# Antibody variants against a ParE-like toxin

The target is a bacterial protein containing a ParE-like toxin domain, from a type II toxin-antitoxin system. The site spans a helix, neighbouring strands and their loops, and mixes many lysines with hydrophobic side chains.

Target sequence: MALKILSTPTFNRVVKKMPARDKKVVDQVVMEITAAPAIGKEKKGDLAGVFVFKFKINKQETLLAYRLLPDKRKPQEVVLLNIGSHENFYTIMKR

The binder is an antibody Fv with a heavy chain (HC) and a light chain (LC).

Starting design: VH: EVQLVQSGAEVKKPGASVKVSCKASGYVFRGFDMHWVRQAPGQGLEWIGYIDPAYGDTTYRRKFQGRVTMTADTSTSTVYMELSSLRSEDTAVYYCARLVLWGNRLDYWGQGTLVTVSS VL: DVQVTQSPSSLSASVGDRVTITCRSSQSLKDDDGEDILSWYLHKPGKAPQLLIYEASTRASGVPDRFSGSGSGTDFTLTISSLQPEDFATYYCQQSKSEPYTFGQGTKVEIK

Folding the sequences together gives this model.
């Protein structure tokens, strides 16, 4: 395990409500992010420094937001920030 | 290291079926859709369809609907593509490739499997 | 179905030449996030295709910076700024905005 995994209460609440099959998919995606943290797309503007990985849960496109600390080029930690469908995930961004 | 290793070349007669395997390693198999693409001699690349290995969900290009079946075995991290009712125009190199949803891009490809259908 | 058409079908060039290949789509390739869902691949006989560019202009990991992509909407260009011996291959654009995914017919770059 190369990277330390941290998570926010927001991320934890969403995952806790998932069926077990979907939690397993999320766990596997988190494993992929820790093994290859550059797989996500780095966001710009207000979300600078946030990476988003896109995957599917039961045919639904799902976004997982994370940060790489202390430096994206040599990260030591992955901080899982949020997870949700495209519609739910971007609700905050609609101000 | 991401690797996709495909099964060996096949020679088939018209009307037969072929099943090509694609074994994945070096990444989380259930996290990415697996696509299939072929190239007939002297032709360009042709997209066939894909499977989501986490759920077994498939989508096929219309011309292959009814003749192609894709399956996944998560215990061996292997995807299979079976093409039935083979015709001579199905002679091609068949590739599996991993899809990354950002950009819908095929970032890693198998080495290819030559399927020859001879009359 | 969305069609993509490459130009030229083939070209001859020398090492060090600047090479430009165009790809034209029958429909806009912009997705809901405003990204152009177009990729470029390199393919040599007996080898697997290799991803060069995705989202029209983003270079894939490990791809030399002599490869660049540009364009938006329906018109796209792959540029090789200084052709190297290993760049003689067939190049394909691919739209993956809409299913079925479709490839251009290919552009064969041959040594002069």
């Amino acid at each position: 395990m190369a990277l330390k995994i941290l998570s926010t209460p927001t991320f934890n609440r969403v995952v806790k409500k998932m069926p077990a099959r979907d939690k397993k998919v999320v766990d596997q995606v988190v494993m992929e992010i820790t093994a290859a943290p550059a797989i996500g797309k780095e966001k710009k503007g207000d979300l600078a420094g946030v990476f988003v990985f896109k995957f599917k849960i039961n045919k639904q496109e799902t976004l997982l937001a994370y940060r790489l600390l202390p430096d994206k080029r040599k990260p030591q930690e992955v901080v899982l920030l949020n997870i949700g469908s495209h519609e739910n995930f971007y609700t905050i961004m609609k101000r | 290291e991401v690797q996709l290793v495909q099964s060996g070349a096949e020679v088939k007669k018209p009307g037969a079926s072929v099943k090509v395997s694609c074994k994945a390693s070096g990444y989380v198999f259930r996290g990415f859709d697996m696509h299939w693409v072929r190239q007939a001699p002297g032709q360009g690349l042709e997209w066939i369809g894909y499977i989501d290995p986490a759920y077994g969900d498939t989508t096929y290009r219309r011309k292959f609907q009814g003749r192609v079946t894709m399956t996944a075995d998560t215990s061996t991290s292997t995807v299979y593509m079976e093409l039935s009712s083979l015709r001579s125009e199905d002679t091609a190199v068949y590739y599996c490739a991993r899809l990354v949803l950002w950009g819908n891009r095929l970032d890693y490809w198998g080495q290819g499997t030559l399927v020859t259908v001879s009359s | 179905d969305v069609q993509v058409t490459q130009s030229p079908s083939s070209l001859s060039a020398s090492v060090g030449d600047r090479v430009t290949i165009t790809c034209r789509s029958s429909q806009s390739l912009k997705d809901d996030d405003g990204e152009d869902i177009l990729s470029w691949y390199l393919h040599k006989p007996g080898k697997a295709p290799q991803l060069l560019i995705y989202e029209a202009s983003t270079r894939a990991s490990g791809v030399p910076d002599r490869f660049s992509g540009s364009g938006s909407g329906t018109d796209f260009t792959l540029t090789i700024s200084s052709l190297q011996p290993e760049d003689f291959a067939t190049y394909y654009c691919q739209q993956s905005k809409s299913e079925p995914y479709t490839f251009g017919q290919g552009t064969k770059v041959e040594i002069k």

Binder residues carry an HC or LC label, and unlabelled residues belong to the target. Numbering is sequential along each chain and follows no antibody scheme. Every structure and outcome here is a computational prediction, with no measurement behind it. Each mutant is made from, and compared with, the working design, meaning the best so far.

Mutant 1. LC E55K, in CDR-L2, is predicted to be severely damaging. The glutamate forms a salt bridge with K41, whereas the mutant cannot be placed reliably on the target. The charge reversal probably turns an attraction into a repulsion.

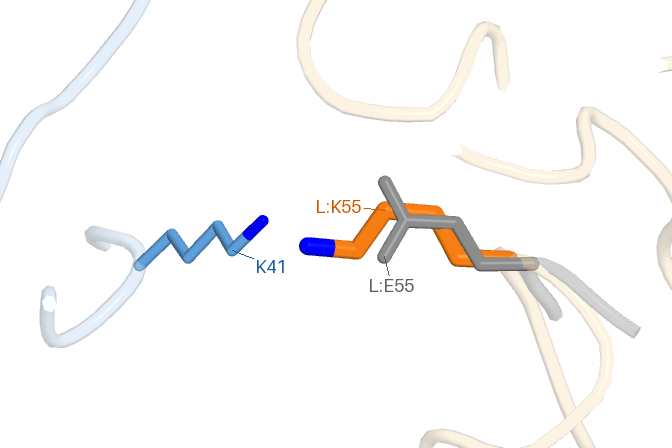
LC E55K beside K41, with the old side chain in gray, the new one in orange and target residues in blue. The close-ups each come from a single predicted structure, whose polar contacts are dashed; the discussion ignores those that don't recur across predictions.

Mutant 2. HC D33W, in CDR-H1, is far inferior by the score. The aspartate pairs with K56, and with tryptophan the model finds no dependable binding arrangement. Lost charge, added bulk or both could be responsible.

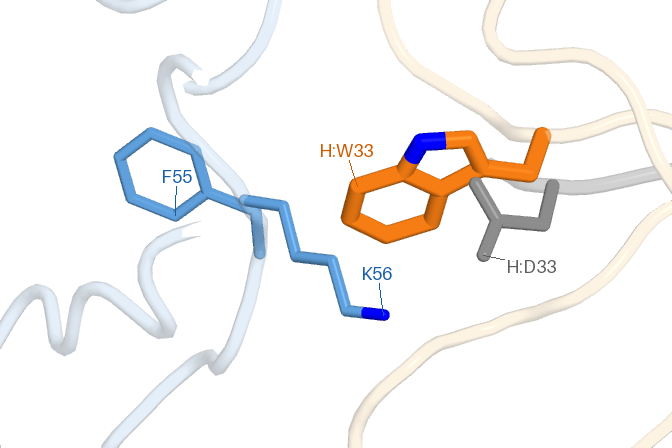
HC D33W with target residues F55 and K56.

Mutant 3. HC Y55D and HC D57W, both in CDR-H2, make binding much less likely, by the model. The tyrosine lies against R21, V25, I57 and N58 and hydrogen-bonds to D22 and the N58 backbone, while HC D57 rests on K59. The mutant's placement is too uncertain to read. Losing the broad aromatic surface is a plausible cost, but the two replacements cannot be judged separately.

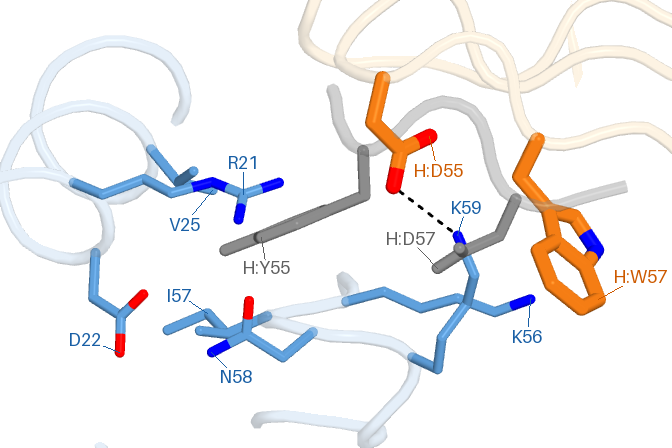
HC Y55D and HC D57W among R21, D22, V25, I57, N58 and K59.

Mutant 4. HC G31I, in CDR-H1, is predicted to be highly beneficial and enters the working design. Glycine only grazes F55, whereas isoleucine sits against V29, E32 and F53, suggesting that it fills a partly hydrophobic gap. Contacts also shift in CDR-H2: HC D52 gains a salt bridge with K56, HC D57 gains one with K59, and HC Y55 leaves R21, D22 and V25 for K59. One replacement can thus alter how a neighbouring loop meets the target.

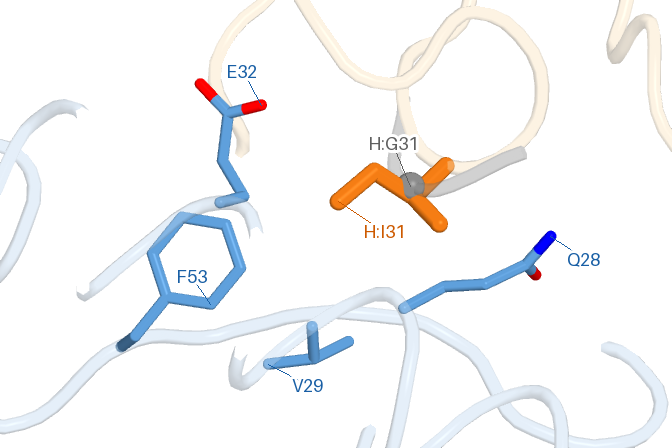
HC G31I with Q28, V29, E32 and F53.

Mutant 5. The CDR-H2 pair HC D52K and HC Y55F is predicted to be strongly deleterious. The new lysine puts a positive charge near K56, which loses its salt bridges to both HC D52 and HC D33. Phenylalanine, lacking a hydroxyl, gives up the hydrogen bond to the N58 backbone and keeps only a faint contact with that residue. Repulsion and the weakened ring contacts may both contribute.

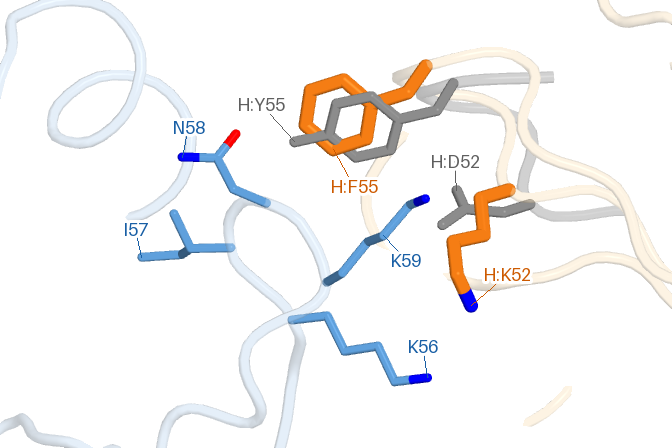
HC D52K and HC Y55F along K56, I57, N58 and K59.

Mutant 6. With LC D32R and LC E35D in CDR-L1, the mutant is superior by the score, and both are carried forward. LC D32 has no consistent partner, but the longer arginine forms a salt bridge with E61 and leans on H86. LC D35 preserves the bridge to K41. Nearby, LC D33 gains a hydrogen bond to H86 and LC E55 settles against K41. The wider LC footprint probably helps, though the credit belongs to the pair.

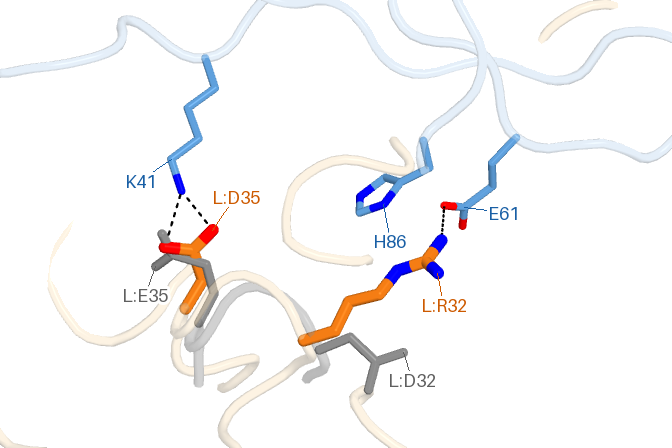
LC D32R and LC E35D with K41, E61 and H86.

Mutant 7. LC D33L, in CDR-L1, leaves the antibody less likely to bind, by the model. The leucine side chain cannot keep the aspartate's hydrogen bond and hardly reaches H86. LC R32 also loses both E61 and H86, so the aspartate may help hold this stretch of loop in place.

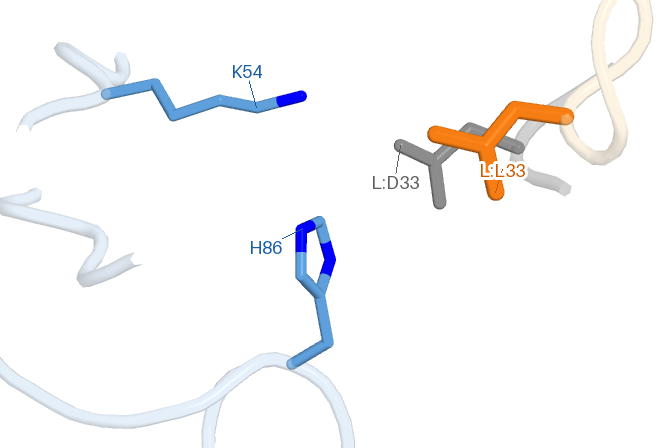
LC D33L near K54 and H86.

Mutant 8. In CDR-H3, HC L101E is predicted to be deleterious. Leucine lies across K54 and F55, while glutamate retains only K54, and HC Y55 loses its packing against N58. The acid forms no salt bridge despite the nearby lysines, so it may pay for shedding water without a compensating interaction.

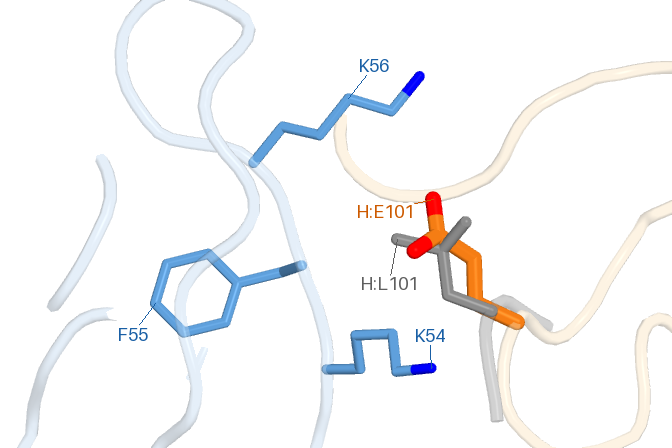
HC L101E alongside K54, F55 and K56.

Mutant 9. HC R30H, in CDR-H1, is inferior by the score. Histidine keeps the arginine's contact with Q28 and adds a hydrogen bond to it, and HC V28 gains contact with E32. However, packing is lost between HC Y55 and K59 and between LC E55 and K41. These mixed changes do not clearly explain the decline.

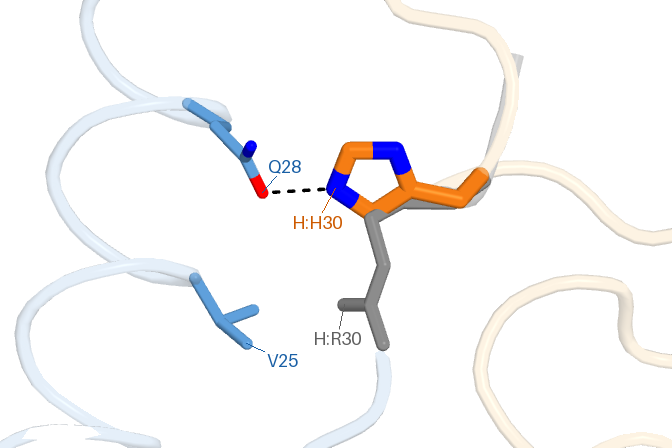
HC R30H with V25 and Q28.

Mutant 10. HC D52Y, in CDR-H2, is predicted to be advantageous and joins the working design. The salt bridge to K56 gives way to a ring that lies against this lysine and hydrogen-bonds to its backbone. HC V28 gains packing with M31 and E32. Set against that, HC R30 approaches the like charge of K24, HC Y55 loses K59 and its bond to the N58 backbone, and HC D57 loses its salt bridge. Since HC D33 already pairs with K56, a snug fit may be worth more here than a second acid.

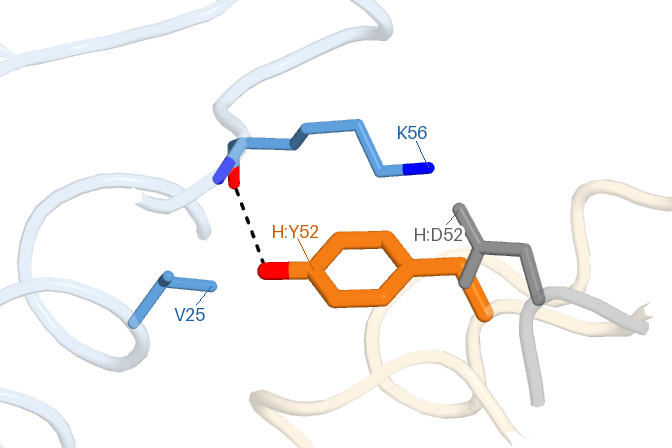
HC D52Y with V25 and K56.

Mutant 11. Combining HC Y55L in CDR-H2 with LC D33N in CDR-L1 is predicted to be very damaging. In the working design, the tyrosine again spans R21, V25, I57 and N58 and bonds to D22, while leucine reaches only N58. Asparagine loses the aspartate's hydrogen bond to H86, and LC R32 slips off H86 too. Two separate patches weaken despite some gains elsewhere, and either could account for the result.

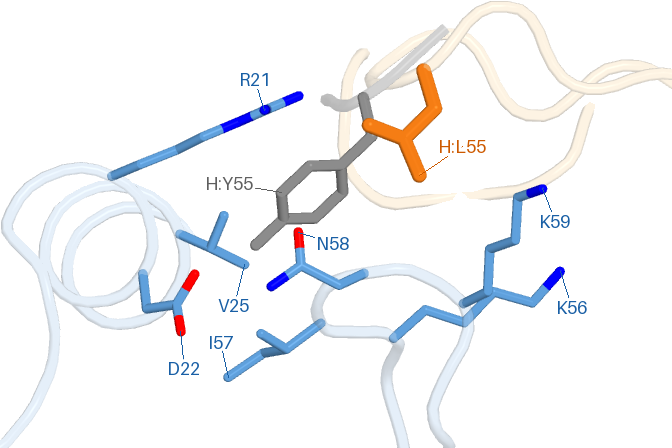
HC Y55L among R21, D22, V25, I57 and N58.

Mutant 12. HC W102D, in CDR-H3, is predicted to be neutral, so the working design stands. Tryptophan contacts K41, V52 and K54 and bonds to the V52 backbone, whereas aspartate keeps only K54. A new salt bridge from LC D33 to K54 may offset the loss. A residue with extensive contacts can still be replaceable.

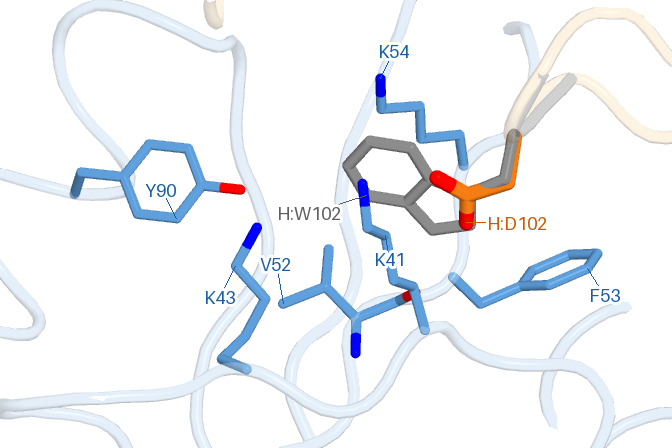
HC W102D with K41, K43, V52, F53, K54 and Y90.

Mutant 13. HC D33E, in CDR-H1, is about level by the score and is not kept. The longer acid preserves the salt bridge to K56, and HC L101 gains contact with that lysine. Together with the tryptophan result, this suggests that the position suits an acid of either length.

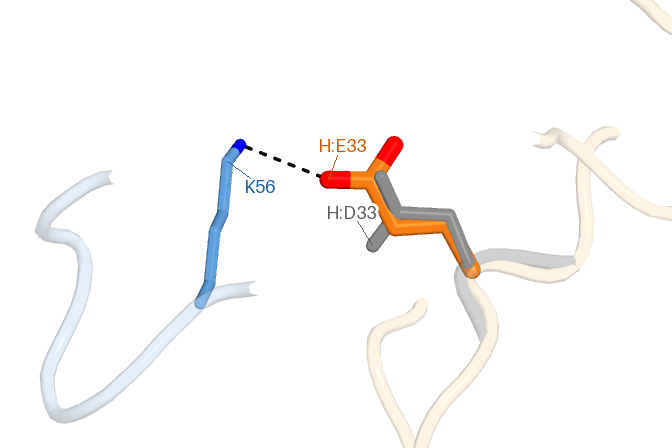
HC D33E beside K56.

Mutant 14. With HC V28T in CDR-H1, binding is about as likely as before, by the model, and valine stays. The similarly shaped threonine retains Q28 and E32, including the backbone hydrogen bond to E32. It adds another bond to E32 but loses M31, apparently an even trade.

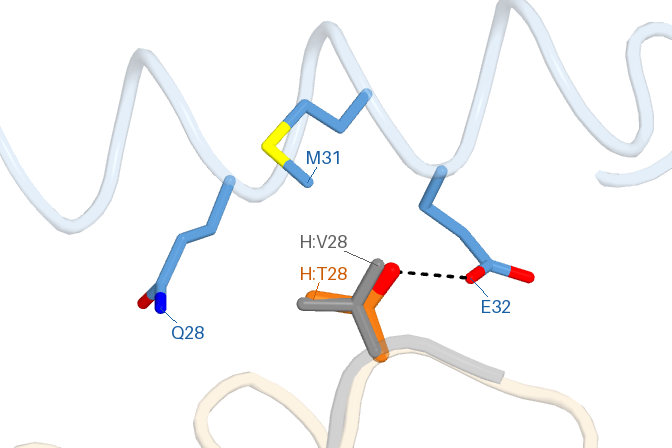
HC V28T with Q28, M31 and E32.

Mutant 15. HC L101K, in CDR-H3, is predicted to be tolerated, with no clear gain, and is not adopted. Like glutamate, lysine keeps K54 and loses F55, so losing F55 alone cannot explain mutant 8. Here HC F32 gains contact with I39 and LC D33 bridges to K54, which may compensate.

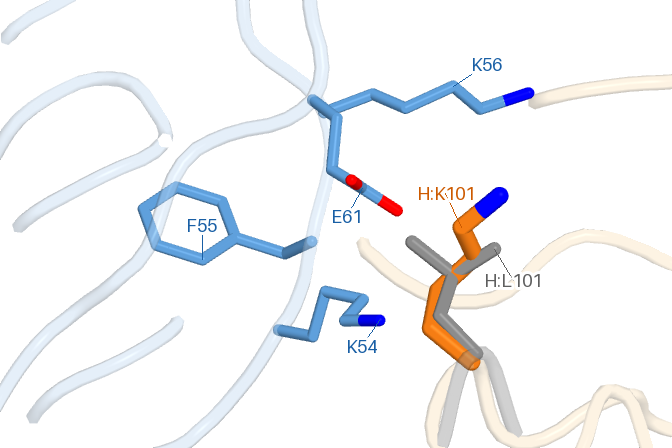
HC L101K with K54, F55, K56 and E61.

The best design overall is mutant 10, which carries HC G31I, HC D52Y, LC D32R and LC E35D. It is far superior to the start by the score, and its interface is predicted with confidence.

Final design: VH: EVQLVQSGAEVKKPGASVKVSCKASGYVFRIFDMHWVRQAPGQGLEWIGYIYPAYGDTTYRRKFQGRVTMTADTSTSTVYMELSSLRSEDTAVYYCARLVLWGNRLDYWGQGTLVTVSS VL: DVQVTQSPSSLSASVGDRVTITCRSSQSLKDRDGDDILSWYLHKPGKAPQLLIYEASTRASGVPDRFSGSGSGTDFTLTISSLQPEDFATYYCQQSKSEPYTFGQGTKVEIK

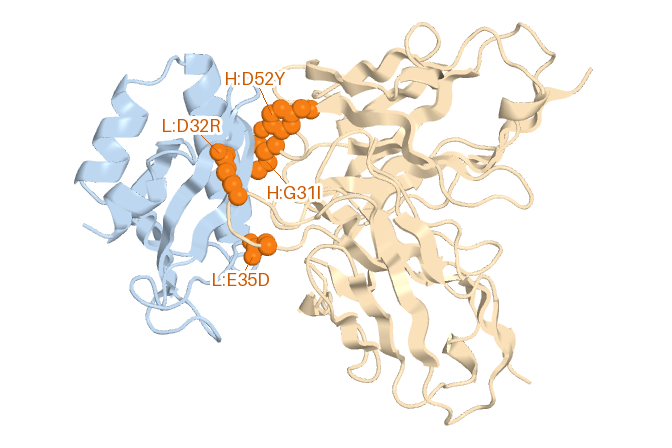
The final complex, with the target in pale blue, the binder in pale orange and side chains that differ from the start as orange spheres.

Against this target, the predictions favor acids facing two lysines: aspartate or glutamate at HC 33 for K56, and acids at LC 35 and LC 55 for K41. They also favor a hydrophobic isoleucine at HC 31 against the helix around V29, and tyrosine at HC 52 along K56. Tyrosine at HC 55, which combines packing with hydrogen bonding, looks worth keeping, although it is only ever replaced alongside another residue. Arginine is preferred to histidine at HC 30.

Near H86, the predictions favor a hydrogen-bonding aspartate at LC 33. Arginine at LC 32 is supported as part of a pair with LC D35. It still contacts H86 in the final complex, although its bridge to E61 is no longer seen. There is more freedom at HC 28, HC 101 and HC 102, which accept threonine, lysine and aspartate respectively.

The changes to avoid, by the model, are a positive charge facing K41 and probably one at HC 52 beside K56, a bulky aromatic at HC 33, leucine at LC 33 and glutamate at HC 101.